The target was the Thoeris protein ThsB TIR-like domain-containing protein, from bacteria.

Target sequence: MARRCFFSFDYQDVADFRANVVRNHNVLKDGNGGFFDASIWEEAKTKGDAALKRLIDEALENTTATAVLIGTGTHSRRWVQYEIMKSIQRGNRLLGIHINGIRDRTGNSLPLGHDPFDHLALQISADGRTGSPIVWSGTAWVAYQDLGPFTFNQRPEVERGMGFKLSHWWKTYDWITDNGYDNFETWIA

Starting minibinder sequence: DEERIRRLAEIIYELLLNIFGEAQYSPEEIFEQIAEGVRNSGGESVFSVAMKVFKRLREEQRRAQ

The two are predicted to dock like this:
């Protein structure tokens, strides 16, 4: 069964070829992907948050899955964080994929990056129906500024009134060591 | 989907205006280019067509200035 998958990544952390290895997987039907032209993306990022948020929201439209393509610094990128939080608000299936191990033309890989789901969290309301996004500042958990609280199906009683890193609910995989070529279909099912 | 194309045209208009400080293309002109691209694409997504139009118009406006 094909899924429409949104790919969240930052060009500074991954080269286009690494992203394309995953995006060109034959199980994908017509993923919208993120922006793939670095010059347009970088220029758009400097010129107005409201228009860029609306563009990201349109990119997520009609998708059912979000795969975060994780390079060395991806966990800290502002717009990757927004794409993650917005995907949760939408109810998309969400996963991370470390792609730093995909080698370049000279045979080199990049250092492993942090799991972005360990740097973002939700505070669950007392009734379990509202999540308030929070982000790790490097020293403390602080309110996430780019997306406010949102509602979802009621969480189990053990979660209510508590905060959890996103890794409590969502997994990351490694494209190389977890054999992404054969298993990606299962990960996004 | 005419409504989605219109939304994307308005977003692209705003991004180009923000990038360059002025608009060379109206939202209606951008709408028509996206609509034509969708008709000619043989099944490419509306969003993907819109991003190709955005890239082309950005490059054209940059060369004109």
């Amino acid at each position: 069964m094909a899924r429409r998958c949104f790919f969240s990544f930052d060009y500074q952390d991954v080269a286009d070829f690494r992203a394309n290895v995953v995006r060109n997987h034959n199980v994908l039907k017509d993923g919208n992907g993120g922006f793939f032209d670095a010059s347009i993306w970088e220029e758009a990022k400097t010129k107005g948050d409201a228009a860029l948020k609306r563009l990201i929201d349109e990119a997520l439209e009609n998708t059912t899955a979000t795969a975060v393509l994780i390079g060395t610094g991806t966990h800290s990128r502002r717009w990757v964080q927004y794409e993650i939080m917005k995907s949760i608000q939408r109810g998309n299936r969400l996963l991370g994929i470390h792609i730093n191990g995909i080698r370049d033309r000279t045979g080199n890989s990049l250092p492993l990056g942090h799991d972005p789901f360990d740097h973002l969290a939700l505070q669950i309301s007392a009734d379990g129906r509202t999540g308030s996004p929070i982000v790790w500042s490097g020293t403390a958990w602080v309110a996430y500024q780019d997306l406010g609280p949102f509602t979802f199906n009621q969480r189990p009683e053990v979660e209510r009134g508590m905060g959890f890193k996103l890794s409590h609910w969502w997994k990351t995989y490694d494209w190389i060591t977890d054999n992404g070529y054969d298993n990606f279909e299962t990960w996004i099912a | 989907d005419e409504e989605r194309i219109r939304r994307l045209a308005e977003i692209i208009y705003e991004l180009l205006l923000n990038i360059f400080g002025e608009a060379q293309y109206s939202p209606e002109e951008i709408f028509e280019q996206i609509a034509e691209g969708v008709r000619n694409s043989g099944g490419e997504s509306v969003f993907s067509v819109a991003m190709k139009v955005f890239k082309r118009l950005r490059e054209e406006q940059r060369r004109a200035q």

Every structure and binding outcome that follows was computed, and none was measured.

## Trial 1: R7S+S45N

The predicted effect of R7S+S45N on binding, judged against the starting design, was a large reduction. Arg7, on the binder's first helix, had formed a salt bridge with target Glu58, which serine hardly reached. Binder loop position 45 only grazed target Asn32 with either side chain. The lost bridge seemed the likelier cause, though the swaps came together. The starting sequence remained the working design.

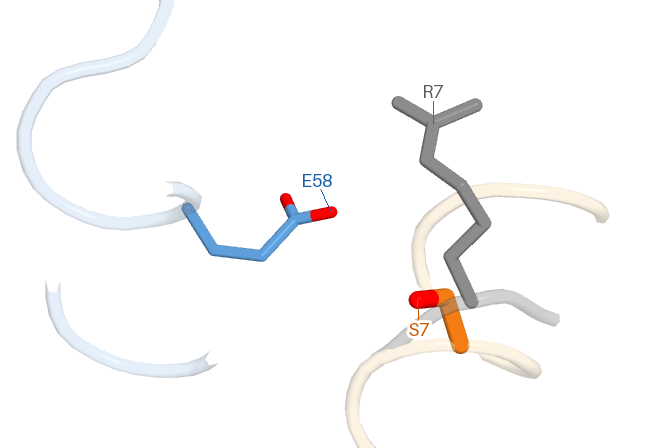
R7S beside target Glu58, with the old side chain gray, the new one orange and target residues blue. Only one of the repeated predictions is pictured each time, with dashes for its possible hydrogen bonds; the text follows the consensus of the predictions, so the two can differ.

## Trial 2: M51G

The binder with M51G was predicted to underperform the working design. Met51, on the binder's third helix, had rested against target Leu55, whereas glycine only skimmed target Gly34 and Phe35. Removing the side chain probably left hydrophobic space unfilled, and the swap was dropped.

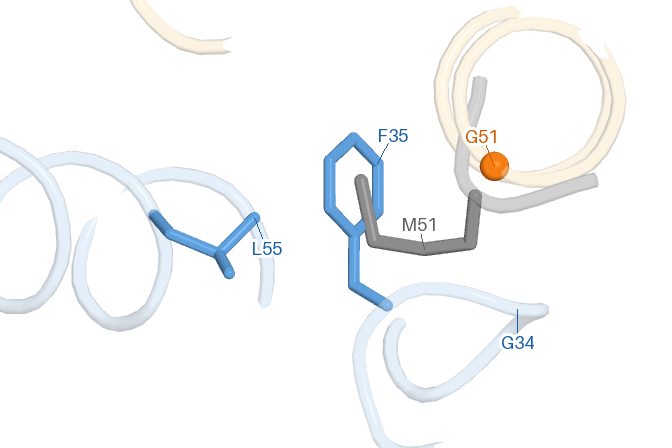
M51G with target Gly34, Phe35 and Leu55.

## Trial 3: R7K+E14K

Next came R7K+E14K, modelled as strongly affinity-reducing. Binder Arg7 had paired with target Glu58, while binder Glu14 had paired with target Arg54 and touched Ala51. The variant could not be placed reliably, so its contacts were unknown. Lysine at 14 may have repelled Arg54, but that could not be separated from the other change. Neither was kept.

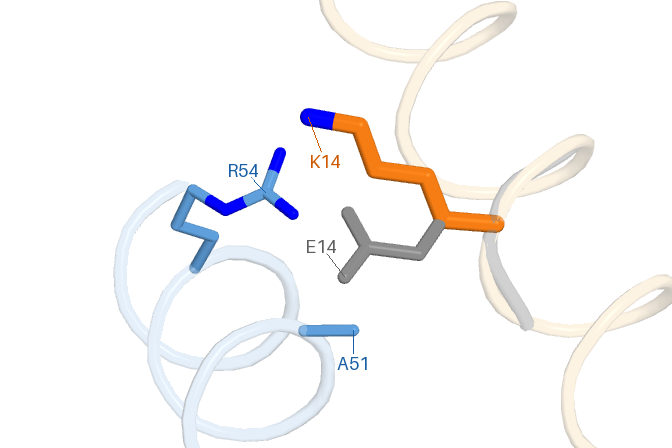
E14K laid onto the earlier design's pose, with target Ala51 and Arg54.

## Trial 4: F47Q+R62K

For F47Q+R62K, the computed verdict was highly detrimental. On the binder's third helix, Phe47 had nestled against target Leu55, Glu58 and Ala59, and Arg62 had formed a salt bridge with target Glu43. No dependable complex emerged. Lysine preserved the charge, so trading an aromatic ring for a polar amide looked the more disruptive change. The working design stood.

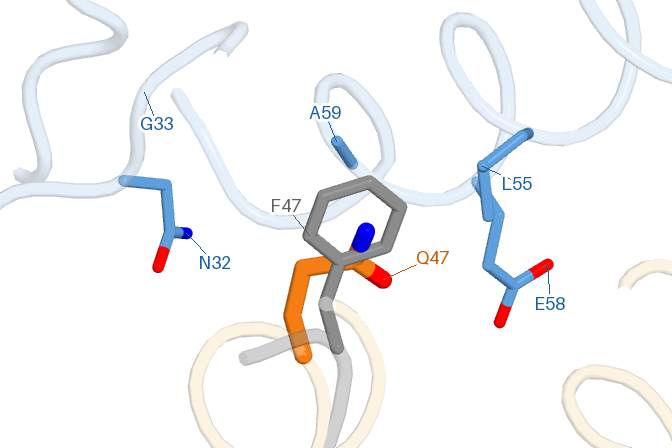
F47Q with target residues including Leu55, Glu58 and Ala59.

## Trial 5: R58F

R58F was expected to leave the binder better able to bind the target. Arg58, on the binder's third helix, had leaned on target Ile40 and formed a salt bridge with Glu43. Phenylalanine lay against both. Elsewhere, binder Ile19 gained contact with target Ala44, and binder Phe47 with target Phe35, while binder Arg62 lost its own bridge to Glu43.

Notice that the design improved despite giving up charge pairing. A ring covering Ile40 and the carbon stem of Glu43 apparently suited this patch better. The variant became the working design.

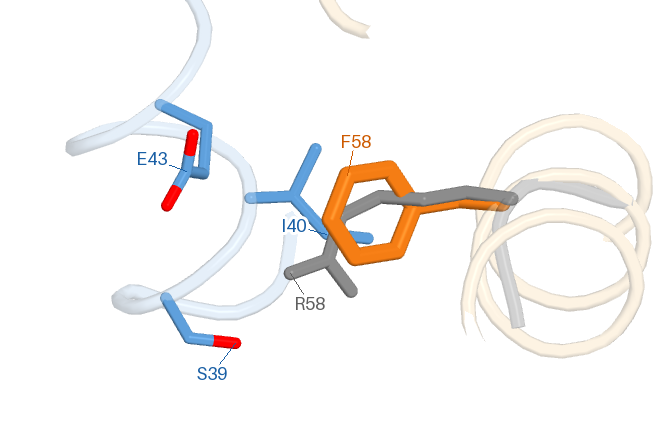
R58F with target Ser39, Ile40 and Glu43.

## Trial 6: F58N

For F58N, the predicted outcome was a loss of affinity. Asparagine still met target Ile40 but no longer covered Glu43. Binder Ile19 shifted from target Ala44 to Lys47, and binder Met51 lost touch with target Phe36. The bridge from binder Arg62 to Glu43 returned without rescuing the design, again suggesting that nonpolar coverage mattered more here. Phe58 stayed.

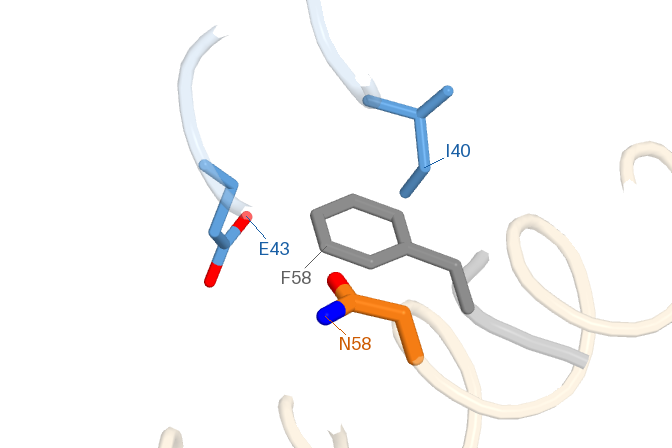
F58N with target Ile40 and Glu43.

## Trial 7: E14W+F47R

Against the working design, the modelled effect of E14W+F47R was a steep drop in binding. Binder Glu14 had paired with target Arg54, and binder Phe47 had sat among target Phe35, Leu55, Glu58 and Ala59. The new arrangement was uncertain. Removing a salt bridge and putting charge into a largely nonpolar site could both have hurt, and the pair was discarded.

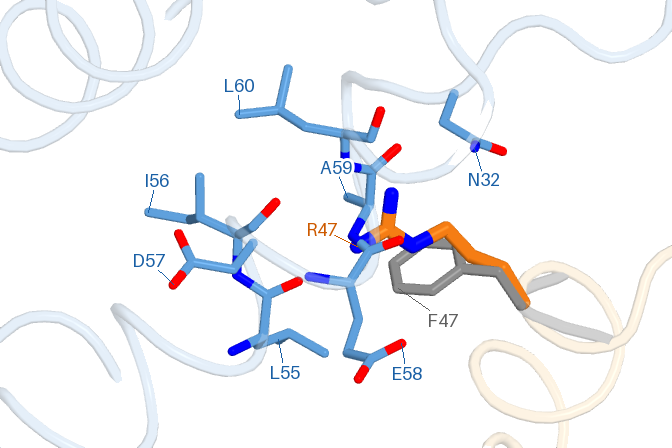
F47R laid onto the earlier design's pose, with target residues including Leu55, Glu58 and Ala59.

## Trial 8: E10Q

The binder with E10Q roughly matched the working design in predicted binding. Position 10, on the binder's first helix, only brushed target Arg54 before and after, so its charge probably contributed little. The swap was not carried forward.

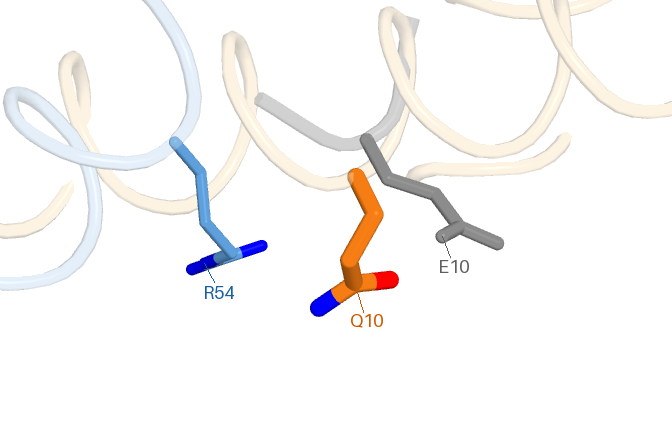
E10Q with target Arg54.

## Trial 9: E14Y+I19V

The prediction for E14Y+I19V was sharply affinity-reducing. Tyrosine could not reproduce binder Glu14's salt bridge with target Arg54, and valine shortened binder Ile19, which had reached target Glu43 and Ala44. Either might have mattered, but there was no trustworthy structure to consult. Both swaps were left behind.

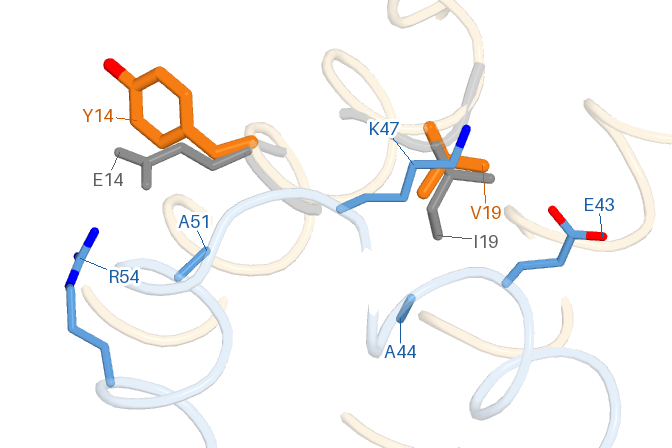
E14Y+I19V laid onto the earlier design's pose, with target residues including Glu43, Ala44 and Arg54.

## Trial 10: E14Q+M51F

E14Q+M51F came back with a computed verdict of severely detrimental. Binder Gln14 lost the bridge to target Arg54, keeping only faint contact with it and Ala51. Binder position 51 went from touching target Phe36 and Leu55 to touching Phe35 and Phe36, and binder Leu15 gained contact with target Leu52 and Leu55. The new packing evidently did not compensate, whether the cost lay in the missing charge or the bulkier ring. The working design was unchanged.

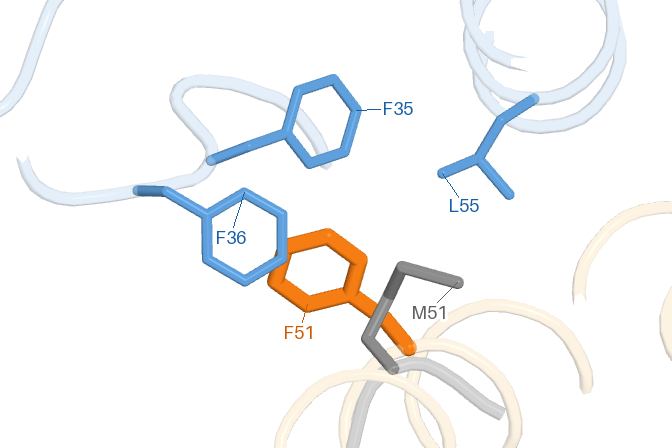
M51F with target Phe35, Phe36 and Leu55.

## Trial 11: E14R+F58R

E14R+F58R was predicted to leave the binder far less able to bind. One swap put a positive charge where binder Glu14 had paired with target Arg54. The other removed the binder's ring from target Ile40 and Glu43, undoing the earlier gain. Both were plausible liabilities, though the variant's position on the target was unresolved. It was set aside.

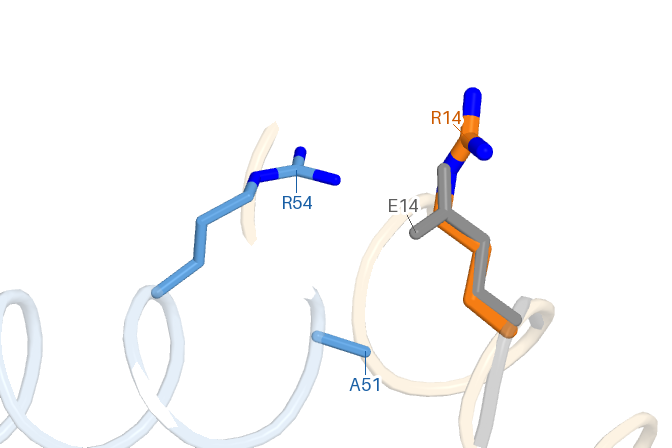
E14R laid onto the earlier design's pose, with target Ala51 and Arg54.

## Trial 12: R7E

With R7E, the expected outcome was weaker affinity. Binder position 7 exchanged its salt bridge to target Glu58 for one to Arg54, but now held a negative charge near Glu58. Binder Glu59 also came close to target Asp37. These repulsions, with the loss of the old bridge, probably outweighed the new pairing, and Arg7 was retained.

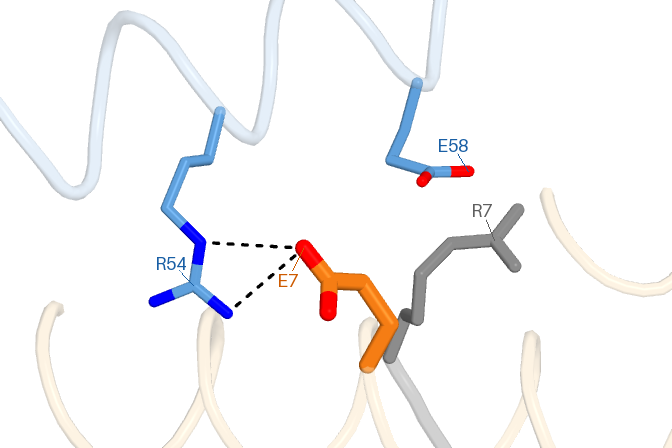
R7E with target Arg54 and Glu58.

## Trial 13: F47W+M51G

The computed effect of F47W+M51G on binding was an improvement over the working design. Binder Trp47 kept phenylalanine's contacts with target Phe35, Leu55, Glu58 and Ala59, extended to Val27 and Leu28, and hydrogen-bonded to the Val27 backbone. Binder Gly51 gave up methionine's packing against target Phe36 and Leu55, and only grazed Gly34 and Phe35.

The surroundings changed too. Binder Ile12 and Phe54 gained contact with target Phe35, and binder Lys55 hydrogen-bonded to the backbone of target Gly34. Binder Arg4 lost its hydrogen bond to the backbone of target Glu58, and binder Ile19 left target Glu43.

Recall that M51G alone had hurt the starting design. Here glycine may have made room for a closer fit around the larger ring, but F47W was never tried alone, so the credit belonged to the pair. Both entered the working design.

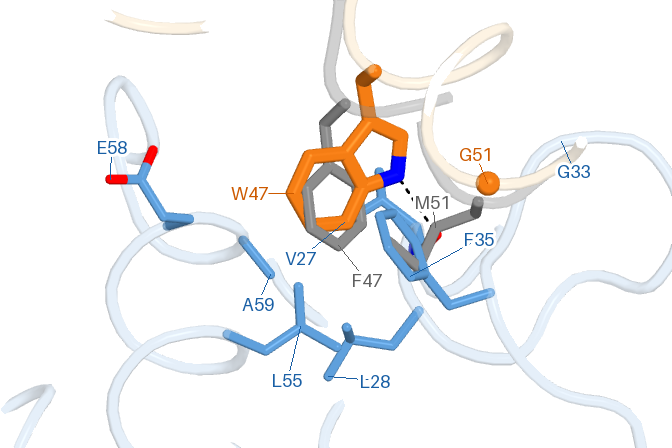
F47W+M51G with target residues including Val27, Leu28, Phe35 and Leu55.

## Trial 14: L8A+F54A

The binder with L8A+F54A fell far short of the working design in modelled binding. Binder Leu8 had pressed against target Glu58, and binder Phe54 against target Phe35, Phe36 and Ile40. The variant had no convincing placement. The alanines probably stripped away too much packing, though each one's share was unknown, and neither was adopted.

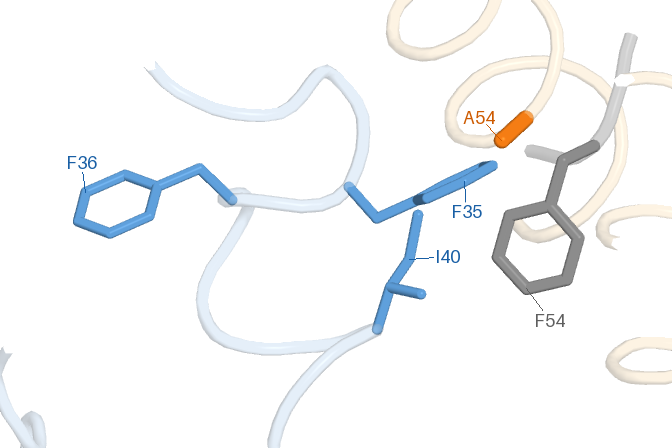
F54A with target Phe35, Phe36 and Ile40.

## Trial 15: L15Y+I19Y

L15Y+I19Y was predicted to be heavily affinity-reducing. On the binder's first helix, Leu15 had met target Ala51, and Ile19 had met target Ala44. Tyrosines may have been too bulky for that close approach, although no reliable pose was available to confirm it. The working design held.

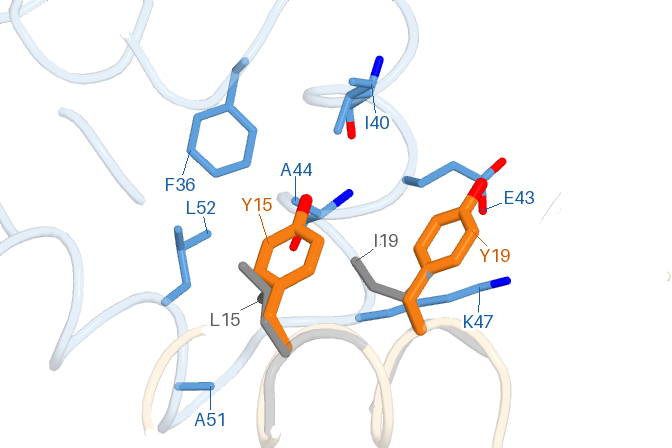
L15Y+I19Y laid onto the earlier design's pose, with target residues including Ile40, Ala44 and Ala51.

## The final design

The best design overall carried F47W+M51G+R58F. It was predicted to bind far better than the start, with a confidently modelled interface.

Final sequence: DEERIRRLAEIIYELLLNIFGEAQYSPEEIFEQIAEGVRNSGGESVWSVAGKVFKRLFEEQRRAQ

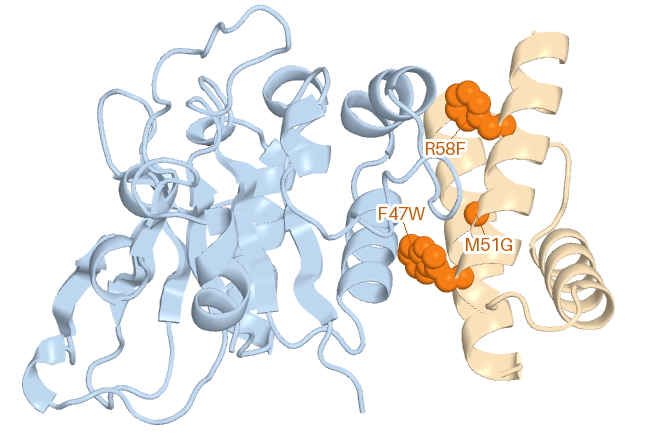
The whole final complex, with the target pale blue, the binder pale orange and the side chains that differ from the start as orange spheres.

## What this target wants

So what did the predictions favor? On the binder's third helix, they favored aromatic side chains: Trp47 spanning target Val27, Leu28, Phe35 and Leu55; Phe54 over target Phe35, Phe36 and Ile40; and Phe58 over target Ile40 and Glu43. Glycine at binder position 51 was favored only alongside Trp47.

On the first helix, they favored Arg7, which joined binder Arg4 in pairing with target Glu58. They also favored keeping the binder's aliphatic Leu8, Leu15 and Ile19 and its acidic Glu14, though that evidence came only from paired swaps, and Glu14's bridge to target Arg54 was absent from the final interface.

The changes to avoid in the binder were a negative charge at 7 and arginine or asparagine at 58. With less certainty, because they came in pairs, the predictions also went against glutamine or arginine at 47, alanines at 8 and 54, and tyrosines at 15 and 19.